# What makes a minibinder better against a DUF5615 domain-containing protein?

What is the target? It is a bacterial DUF5615 domain-containing protein, and the sequence used may be only one domain of it.

Target sequence: MVAFLIDEDMPRSTARVLREAGYAAEDVRDVGLRGHSDADVFAYAQEHSFTVITADLGFANPLTYPLGSHAGIVVVRVPNEVSVARLNDELARALEELRNEELAGLLVIVEPGRMRIRRPPGPFIG

What is the starting point? It is a 71-residue minibinder, the first incumbent.

Starting design: SLRRHYYNLGYLLQILNEMRRDGALPFARKEAKLFKKLEKAVKNGDEETAEATKKAGFRVIRAYLEAKRKQ

Backbone model:
Amino acid sequence: MVAFLIDEDMPRSTARVLREAGYAAEDVRDVGLRGHSDADVFAYAQEHSFTVITADLGFANPLTYPLGSHAGIVVVRVPNEVSVARLNDELARALEELRNEELAGLLVIVEPGRMRIRRPPGPFIG
Amino acid sequence: SLRRHYYNLGYLLQILNEMRRDGALPFARKEAKLFKKLEKAVKNGDEETAEATKKAGFRVIRAYLEAKRKQ
Repeated sequence: MVAFLIDEDMPRSTARVLREAGYAAEDVRDVGLRGHSDADVFAYAQEHSFTVITADLGFANPLTYPLGSHAGIVVVRVPNEVSVARLNDELARALEELRNEELAGLLVIVEPGRMRIRRPPGPFIG
Repeated sequence: SLRRHYYNLGYLLQILNEMRRDGALPFARKEAKLFKKLEKAVKNGDEETAEATKKAGFRVIRAYLEAKRKQ
């Protein structure tokens, strides 16, 4: 079962919108992580096997958060002028497109009308 | 999968080394035990133990990071 941890730089409504769409989601502000560092958020996500959803490109750094090491990271990159409602809609649409995808270990970048997926390297054979 | 657990072993070892460098010995001792337990569970294919041990290892990391914030 996939559960999402919504980082503090996302709208407060995002966890609710995802729950209404049928996803398990928690906001960091509701689990005692208000004002905590990215490292604190990541460690909590690893402890609970949560896929992180964030607007912070720092979570896209594979030297800090190695592909394959986590339960998934989704970075939402939309222009600042995009409404909260549109941001939530773009995210929900992207997650629906990914419903058959195992998110563990993946980095997903969600942009208006598109998404990019980075995958861990496979085992070396030869 | 087993690849995911091997990646998490690497991360736990990285943070364990940071704990030792920082002189955070109670955290380091606890994490070292969890690292060895995780390593054994992964080697034996014991998925339930591996998942539980990974979660415990990250709980210690979170406590260590929180303790650093207060200093």

How is binding judged here? Structures and outcomes alike are computed, not measured in a laboratory, so every statement about binding below is a prediction.

Where does the binder sit? Its helices 1 and 3 face the target. Helix 1 runs along target loops around G68, S69 and P123, with Y11 reaching target F42. Helix 3 lies over the target helix residues A39 to E47 and the nearby S49. This surface mixes greasy patches (F42, A43, P66), an acidic residue (E47) and exposed backbone in the loops.

## 1. E51K

Binder E51, on helix 3, hydrogen-bonds to target S49. E51K swaps its negative charge for a positive one. Is binding lower or higher after this change?

Prediction: Lower. The incumbent stays as it is. The variant has no reliable modelled pose, so its new contacts cannot be read. Losing the acid's hydrogen bond to S49 may be part of the cost, but that is only an inference.

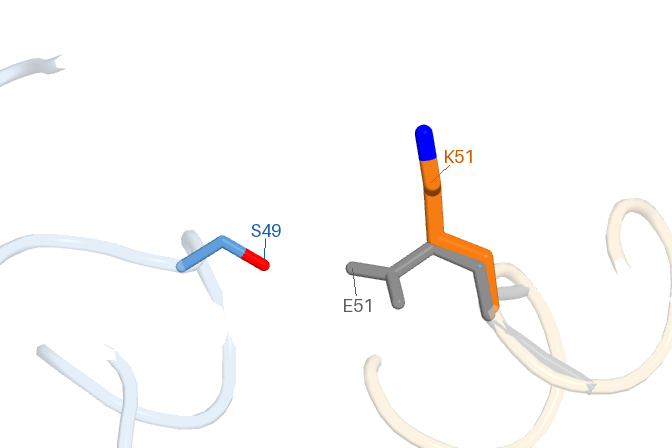
Close-up of E51K laid onto the earlier design's pose, with the old side chain in gray, the new one in orange and target S49 in blue. In every panel, a dashed line is a polar contact in that particular model; the discussion ignores those that don't recur across predictions.

## 2. Y7F + Y11Q + K54M + L65M

On helix 1, binder Y7 packs against target G68 and S69, and Y11 against target F42. On helix 3, K54 hydrogen-bonds to S49 and to the backbone of Q46, while L65 rests on A39 and D40. Is binding to the target diminished in the variant carrying all four changes?

Prediction: Yes, diminished. The incumbent is retained. The model gives no trustworthy placement for the new side chains. Glutamine lacks the aromatic ring that Y11 offers F42, and methionine cannot replace the polar bonds of K54. Either could matter, but four changes together leave the blame unassigned.

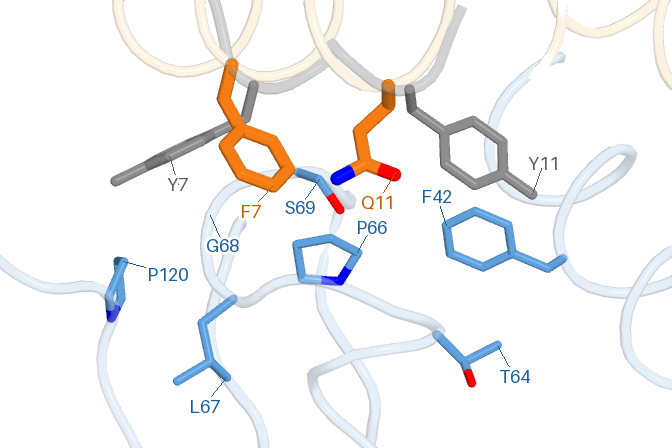
Close-up of Y7F and Y11Q laid onto the earlier design's pose, near target F42, T64, P66, L67, G68, S69 and P120.

## 3. Q14R

Binder Q14 lies further along helix 1 and has no steady contact with the target. Does the Q14R variant enhance binding of the binder to the target?

Prediction: Yes, it enhances binding. Q14R is carried forward in the new incumbent. R14 now hydrogen-bonds to the backbone of target T64, while binder R4 and N8 both gain packing on S69. A likely reason is reach: arginine is longer than glutamine and remains polar.

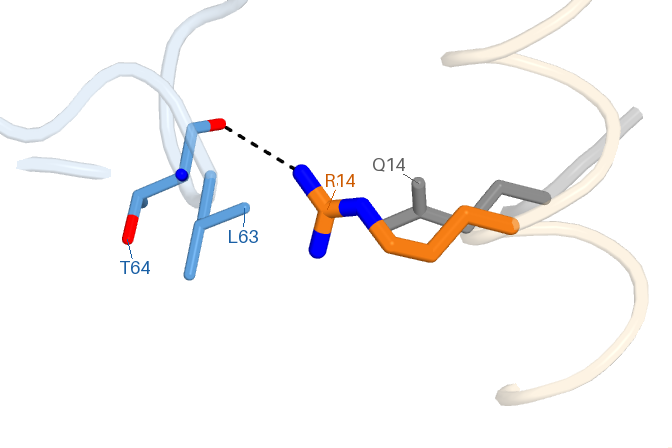
Close-up of Q14R beside target L63 and T64.

## 4. N8Q

Binder N8, on helix 1, hydrogen-bonds to target Q46 and to the backbone of S69, and also packs on S69. N8Q keeps the amide group but makes the side chain longer. How does this change affect affinity for the target?

Prediction: It probably raises it, by a large margin. N8Q joins Q14R in the incumbent. Q8 keeps both contacts with S69 but gives up the bond to Q46. Elsewhere, R4 gains a hydrogen bond to S49 and K54 one to the backbone of E47, while L65 loses D40 and R69 loses H36. This mixed exchange does not explain so large a gain. Perhaps the longer amide simply suits the spot better.

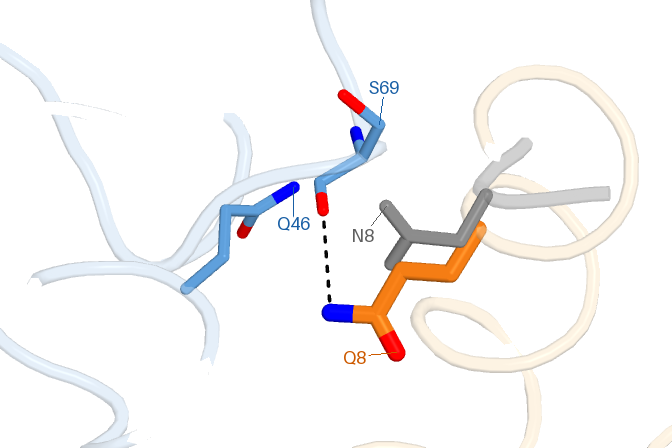
Close-up of N8Q beside target Q46 and S69.

## 5. L12F + K54S

Binder L12, on helix 1, has no steady target contact. K54, on helix 3, hydrogen-bonds to S49 and to the backbone of Q46 and E47. If L12F + K54S were adopted, would the pair be worth keeping for binding purposes?

Prediction: Yes, binding improves with it. Both changes enter the incumbent. Surprisingly, neither F12 nor S54 has a steady contact with the target. R14 gains packing on T64 but loses a bond to the backbone of L63; L65 regains D40, and R4 loses its bond to S49. The contacts do not account for the gain, and this variant cannot say which change matters.

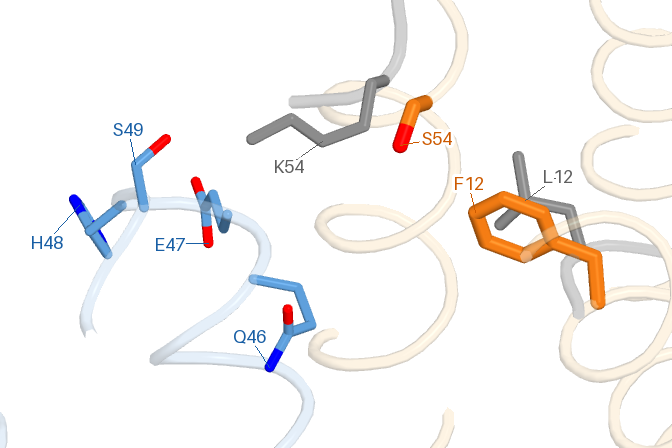
Close-up of K54S and L12F, with target Q46, E47, H48 and S49.

## 6. R4N + R14S + K55D + L65I

Binder R4 packs on target S69 and H70. R14 hydrogen-bonds to the backbone of T64 and packs on that residue, K55 hydrogen-bonds to S49, and L65 rests on A39 and D40. For a report, a short answer would be welcome: what is the expected effect of the four changes on binding?

Prediction: Expected to diminish it greatly. The incumbent is unchanged. No dependable pose emerges, so the new contacts stay unknown. K55D puts a negative charge close to acidic target E47, and serine is much shorter than R14. Both are plausible faults, though neither is isolated here.

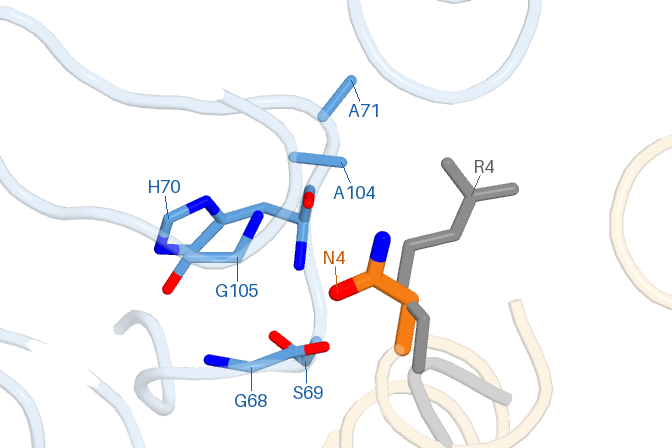
Close-up of R4N laid onto the earlier design's pose, near target G68, S69, H70, A71, A104 and G105.

## 7. Q8V

Binder Q8 hydrogen-bonds to the backbone of target S69 and packs on the same residue. Q8V makes this position nonpolar. Is binding lower or higher after the change?

Prediction: Lower, and by a wide margin. Q8 remains in the incumbent. V8 still packs on S69, but the hydrogen bond is gone, and a new one from R14 to the backbone of L63 does not make up for it. The likely reason is that valine's side chain cannot hydrogen-bond.

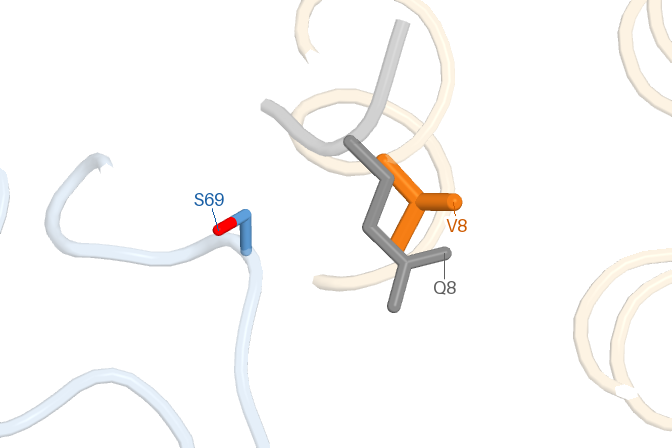
Close-up of Q8V beside target S69.

## 8. R62K

Binder R62, on helix 3, packs on target A43 and Y44 and forms a salt bridge with E47. R62K preserves the positive charge. Is binding to the target diminished in this variant?

Prediction: Yes, strongly diminished. R62 stays. K62 keeps the salt bridge and the packing on A43, but loses Y44. It seems that charge alone is not enough here, and that arginine's larger, flatter end group contributes too.

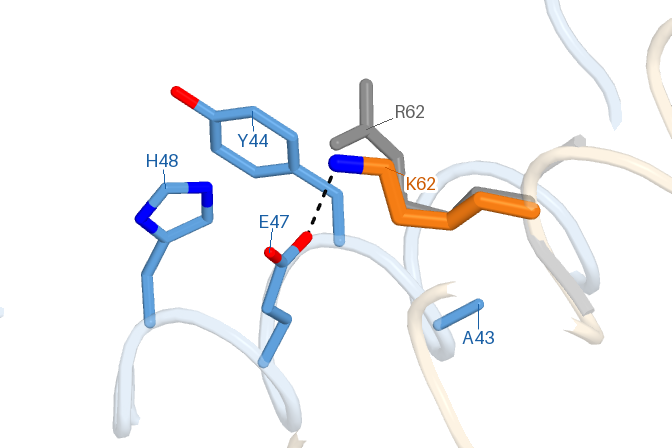
Close-up of R62K, with target A43, Y44, E47 and H48.

## 9. R4I + Y11F + E51K + A56L

Binder R4 packs on target S69 and H70, and Y11 on F42 and P66. E51 now makes only slight contact with S49, and A56 has no steady contact. Does this four-change variant enhance binding of the binder to the target?

Prediction: No, it reduces binding. The incumbent holds. I4 keeps S69 but loses H70, F11 keeps F42 but loses P66, and neither K51 nor L56 has a steady contact. New packing of R3 and Y6 on P123, plus a bond from R14 to the backbone of L63, does not rescue the variant. The lost contacts at positions 4 and 11 may contribute, but the changes cannot be separated.

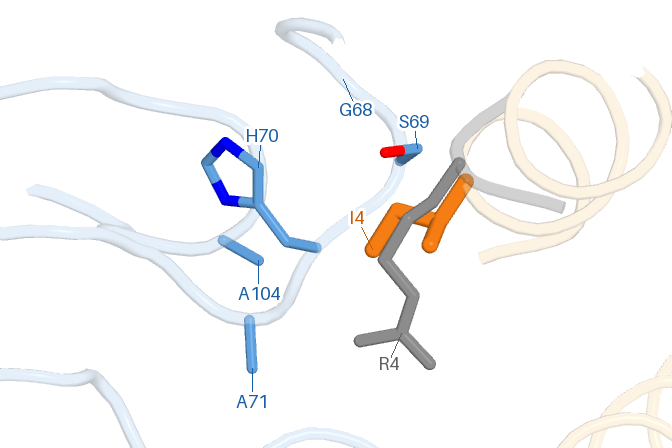
Close-up of R4I, with target G68, S69, H70, A71 and A104.

## 10. R4V + F58L

Binder R4 again starts on target S69 and H70. F58, on helix 3, packs across A43, Q46 and E47. How does R4V + F58L change affinity for the target?

Prediction: It probably lowers it, by a large margin. Neither change is kept. The modelled complex is too uncertain to show what replaces the old contacts. Leucine offers less surface than phenylalanine and no aromatic ring, which may hurt at position 58, but R4V could share the blame.

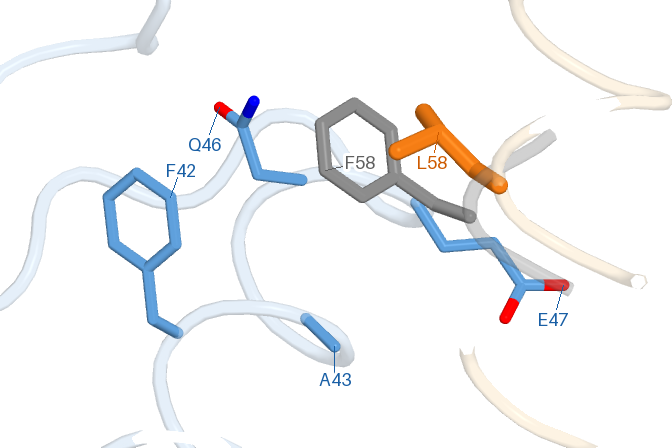
Close-up of F58L, with target F42, A43, Q46 and E47.

## 11. R4Q + H5P + R20K + I61V

Binder R4 packs on target S69 and H70. H5 and R20, also on helix 1, have no steady target contact, and I61 on helix 3 only grazes A43. If all four changes were adopted, would they be worth keeping for binding purposes?

Prediction: Yes, binding improves with them. All four enter the incumbent. Q4 now hydrogen-bonds to the backbone of H70, and F58 gains packing on F42. P5 and K20 still have no steady contact, and V61 still only grazes A43. The polar amide at position 4 is a reasonable candidate for the gain, but the variant does not isolate it.

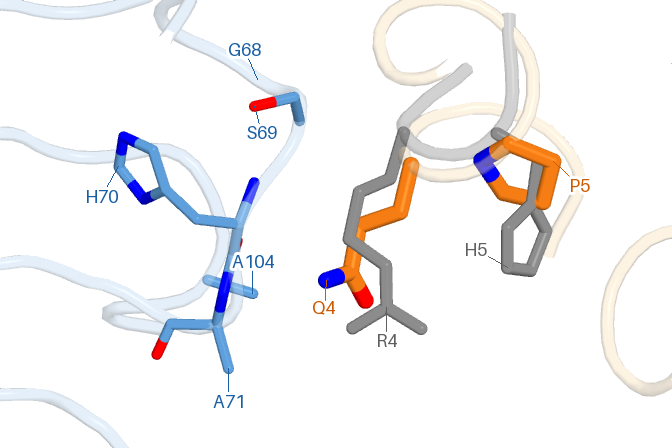
Close-up of R4Q and H5P, with target G68, S69, H70, A71 and A104.

## 12. F12L

Binder F12 has no steady target contact. F12L restores the starting residue while leaving the other accepted changes in place. For a report, in brief: what is the expected effect on binding?

Prediction: Expected to diminish it. F12 stays. L12 does not touch the target either, and the variant even gains packing of Q4 on S69 and of K55 on E47. The contacts therefore do not explain the decline. The larger aromatic side chain may help within the binder itself.

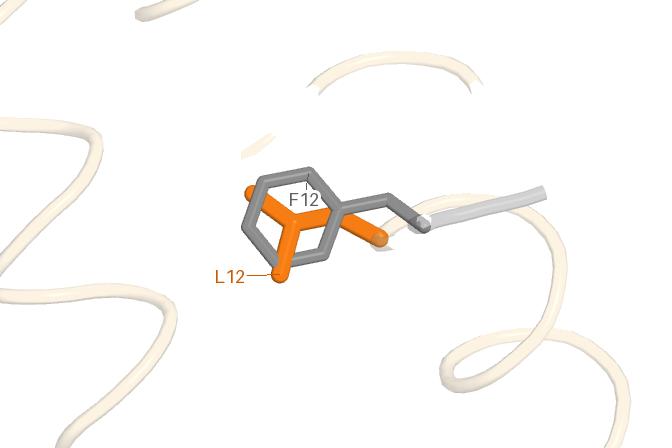
Close-up of F12L, where no target residue is close enough to be drawn.

## 13. Q4E + Y11R

Binder Q4 hydrogen-bonds to the backbone of target H70, and Y11 packs on F42 and P66. This variant puts a negative charge at position 4 and a positive one at position 11. Is binding lower or higher after the two changes?

Prediction: Lower, by a wide margin. The incumbent stands. The binding pose is not resolved with any confidence. A charged, non-aromatic side chain looks poorly suited to the greasy surface of F42 and P66, although Q4E may also be at fault.

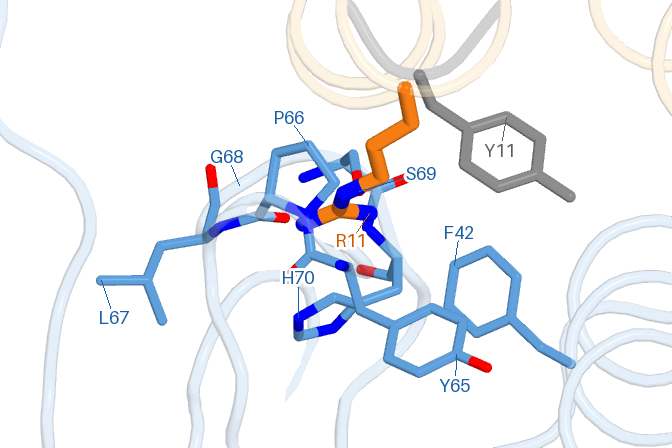
Close-up of Y11R laid onto the earlier design's pose, near target F42, Y65, P66, L67, G68, S69 and H70.

## 14. R62W

Binder R62 still packs on target A43 and Y44 and pairs with E47. R62W offers a large aromatic surface without the charge. Is binding to the target diminished in this variant?

Prediction: Yes, greatly diminished. R62 stays. The model is unsure how the altered binder docks. Tryptophan cannot form a salt bridge with E47, which is the likeliest reason.

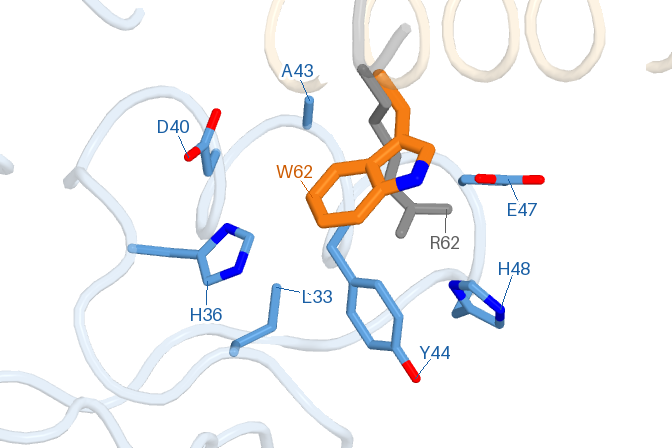
Close-up of R62W, with target L33, H36, D40, A43, Y44, E47 and H48.

## 15. R14L

Binder R14 hydrogen-bonds to the backbone of target T64 and packs on that residue. Does the R14L variant enhance binding of the binder to the target?

Prediction: No, it reduces binding severely. R14 is retained. Replacement contacts cannot be read from so uncertain a model. Leucine's nonpolar side chain cannot supply the hydrogen bond, which probably explains much of the loss.

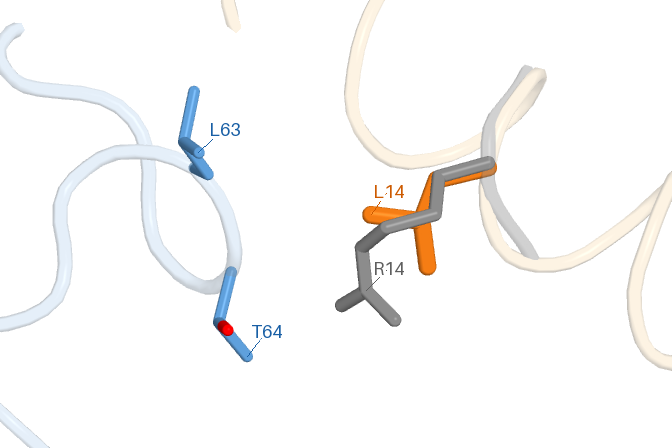
Close-up of R14L laid onto the earlier design's pose, beside target L63 and T64.

## 16. Q8L

Binder Q8 hydrogen-bonds to the backbone of target S69 and packs on it. Q8L replaces the amide with a nonpolar side chain of similar length. How does this change affinity for the target?

Prediction: It probably lowers it, by a large margin. Q8 remains. L8 keeps the packing on S69 but not the hydrogen bond, the same loss seen with valine. Packing alone does not seem to satisfy this position.

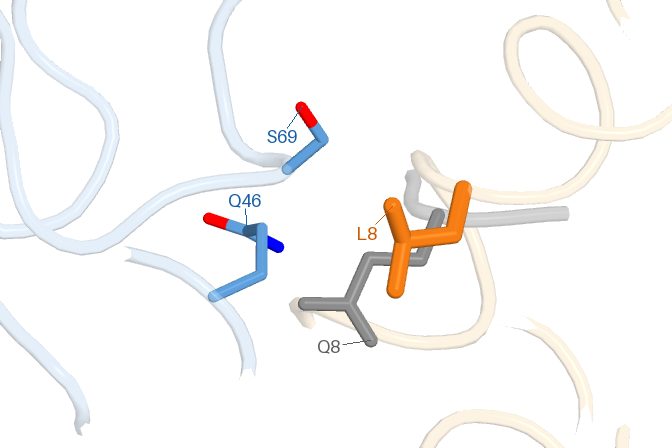
Close-up of Q8L beside target Q46 and S69.

## 17. K55H

Binder K55, on helix 3, hydrogen-bonds to target S49 and to the backbone of Q46 and E47. If K55H were adopted, would it be worth keeping for binding purposes?

Prediction: No, binding declines with it. K55 stays. H55 only brushes Q46, E47 and S49. Histidine is shorter than lysine and less reliably charged, which may be why it loses these bonds.

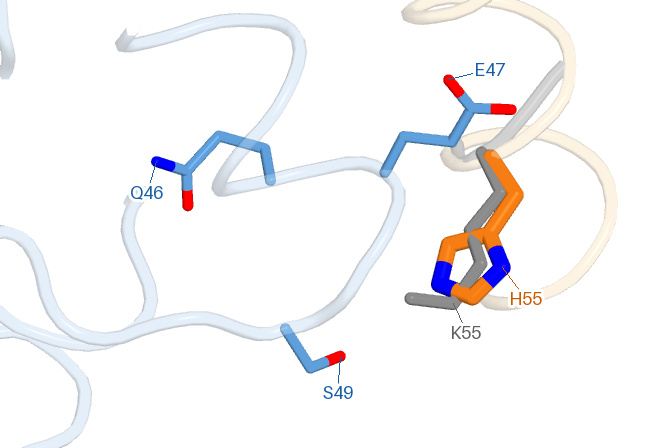
Close-up of K55H, with target Q46, E47 and S49.

## Which design is best overall?

It is the incumbent formed at variant 11, which carries R4Q, H5P, N8Q, L12F, Q14R, R20K, K54S and I61V. It is predicted to bind far better than the starting design, with a confidently modelled interface.

Final design: SLRQPYYQLGYFLRILNEMKRDGALPFARKEAKLFKKLEKAVKNGDEETAEATSKAGFRVVRAYLEAKRKQ

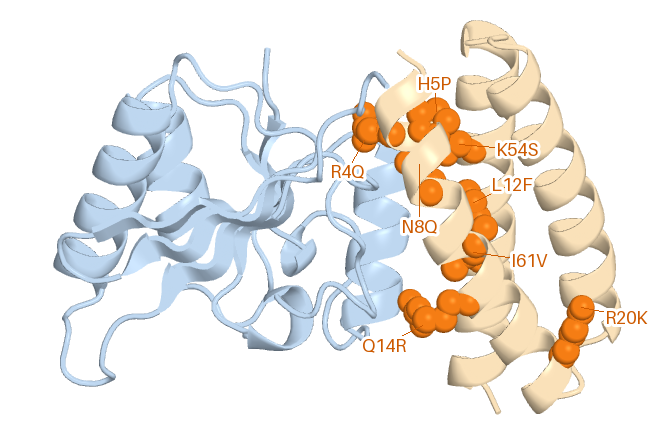
The whole final complex, with the target in pale blue, the binder in pale orange and the side chains that differ from the start shown as orange spheres.

## What does this target want from a binder?

Which positions on helix 1 carry the interface? The predictions favor polar side chains that reach the backbone of the target's loops: glutamine at position 8 for S69 and arginine at position 14 for T64. Nonpolar replacements at either position are costly even as single changes. Glutamine at position 4 bonds to the backbone of H70, and every other replacement tried there came in a losing combination, so its own value is likely but unproven. Y11 suits target F42 and P66; glutamine, phenylalanine and arginine there all appeared in losing variants, but never alone.

What does helix 3 need? Position 62 wants arginine, which combines a positive charge for target E47 with packing on A43 and Y44; neither lysine nor tryptophan serves in its place. Lysine at position 55 is favored over histidine for reaching S49 and the backbone nearby. F58 and L65 cover greasier parts of the target helix, and their replacements fared badly only in company, so keeping them is prudent rather than proven.

What should be avoided? The predictions advise against giving up hydrogen bonds to the loop backbone for greasy contact, and against treating charge as a full substitute for shape at position 62. E51K also lowers predicted binding in the starting design, for reasons the contacts leave unclear. Finally, contacts are not the whole story: phenylalanine at position 12 is favored over leucine without touching the target at all.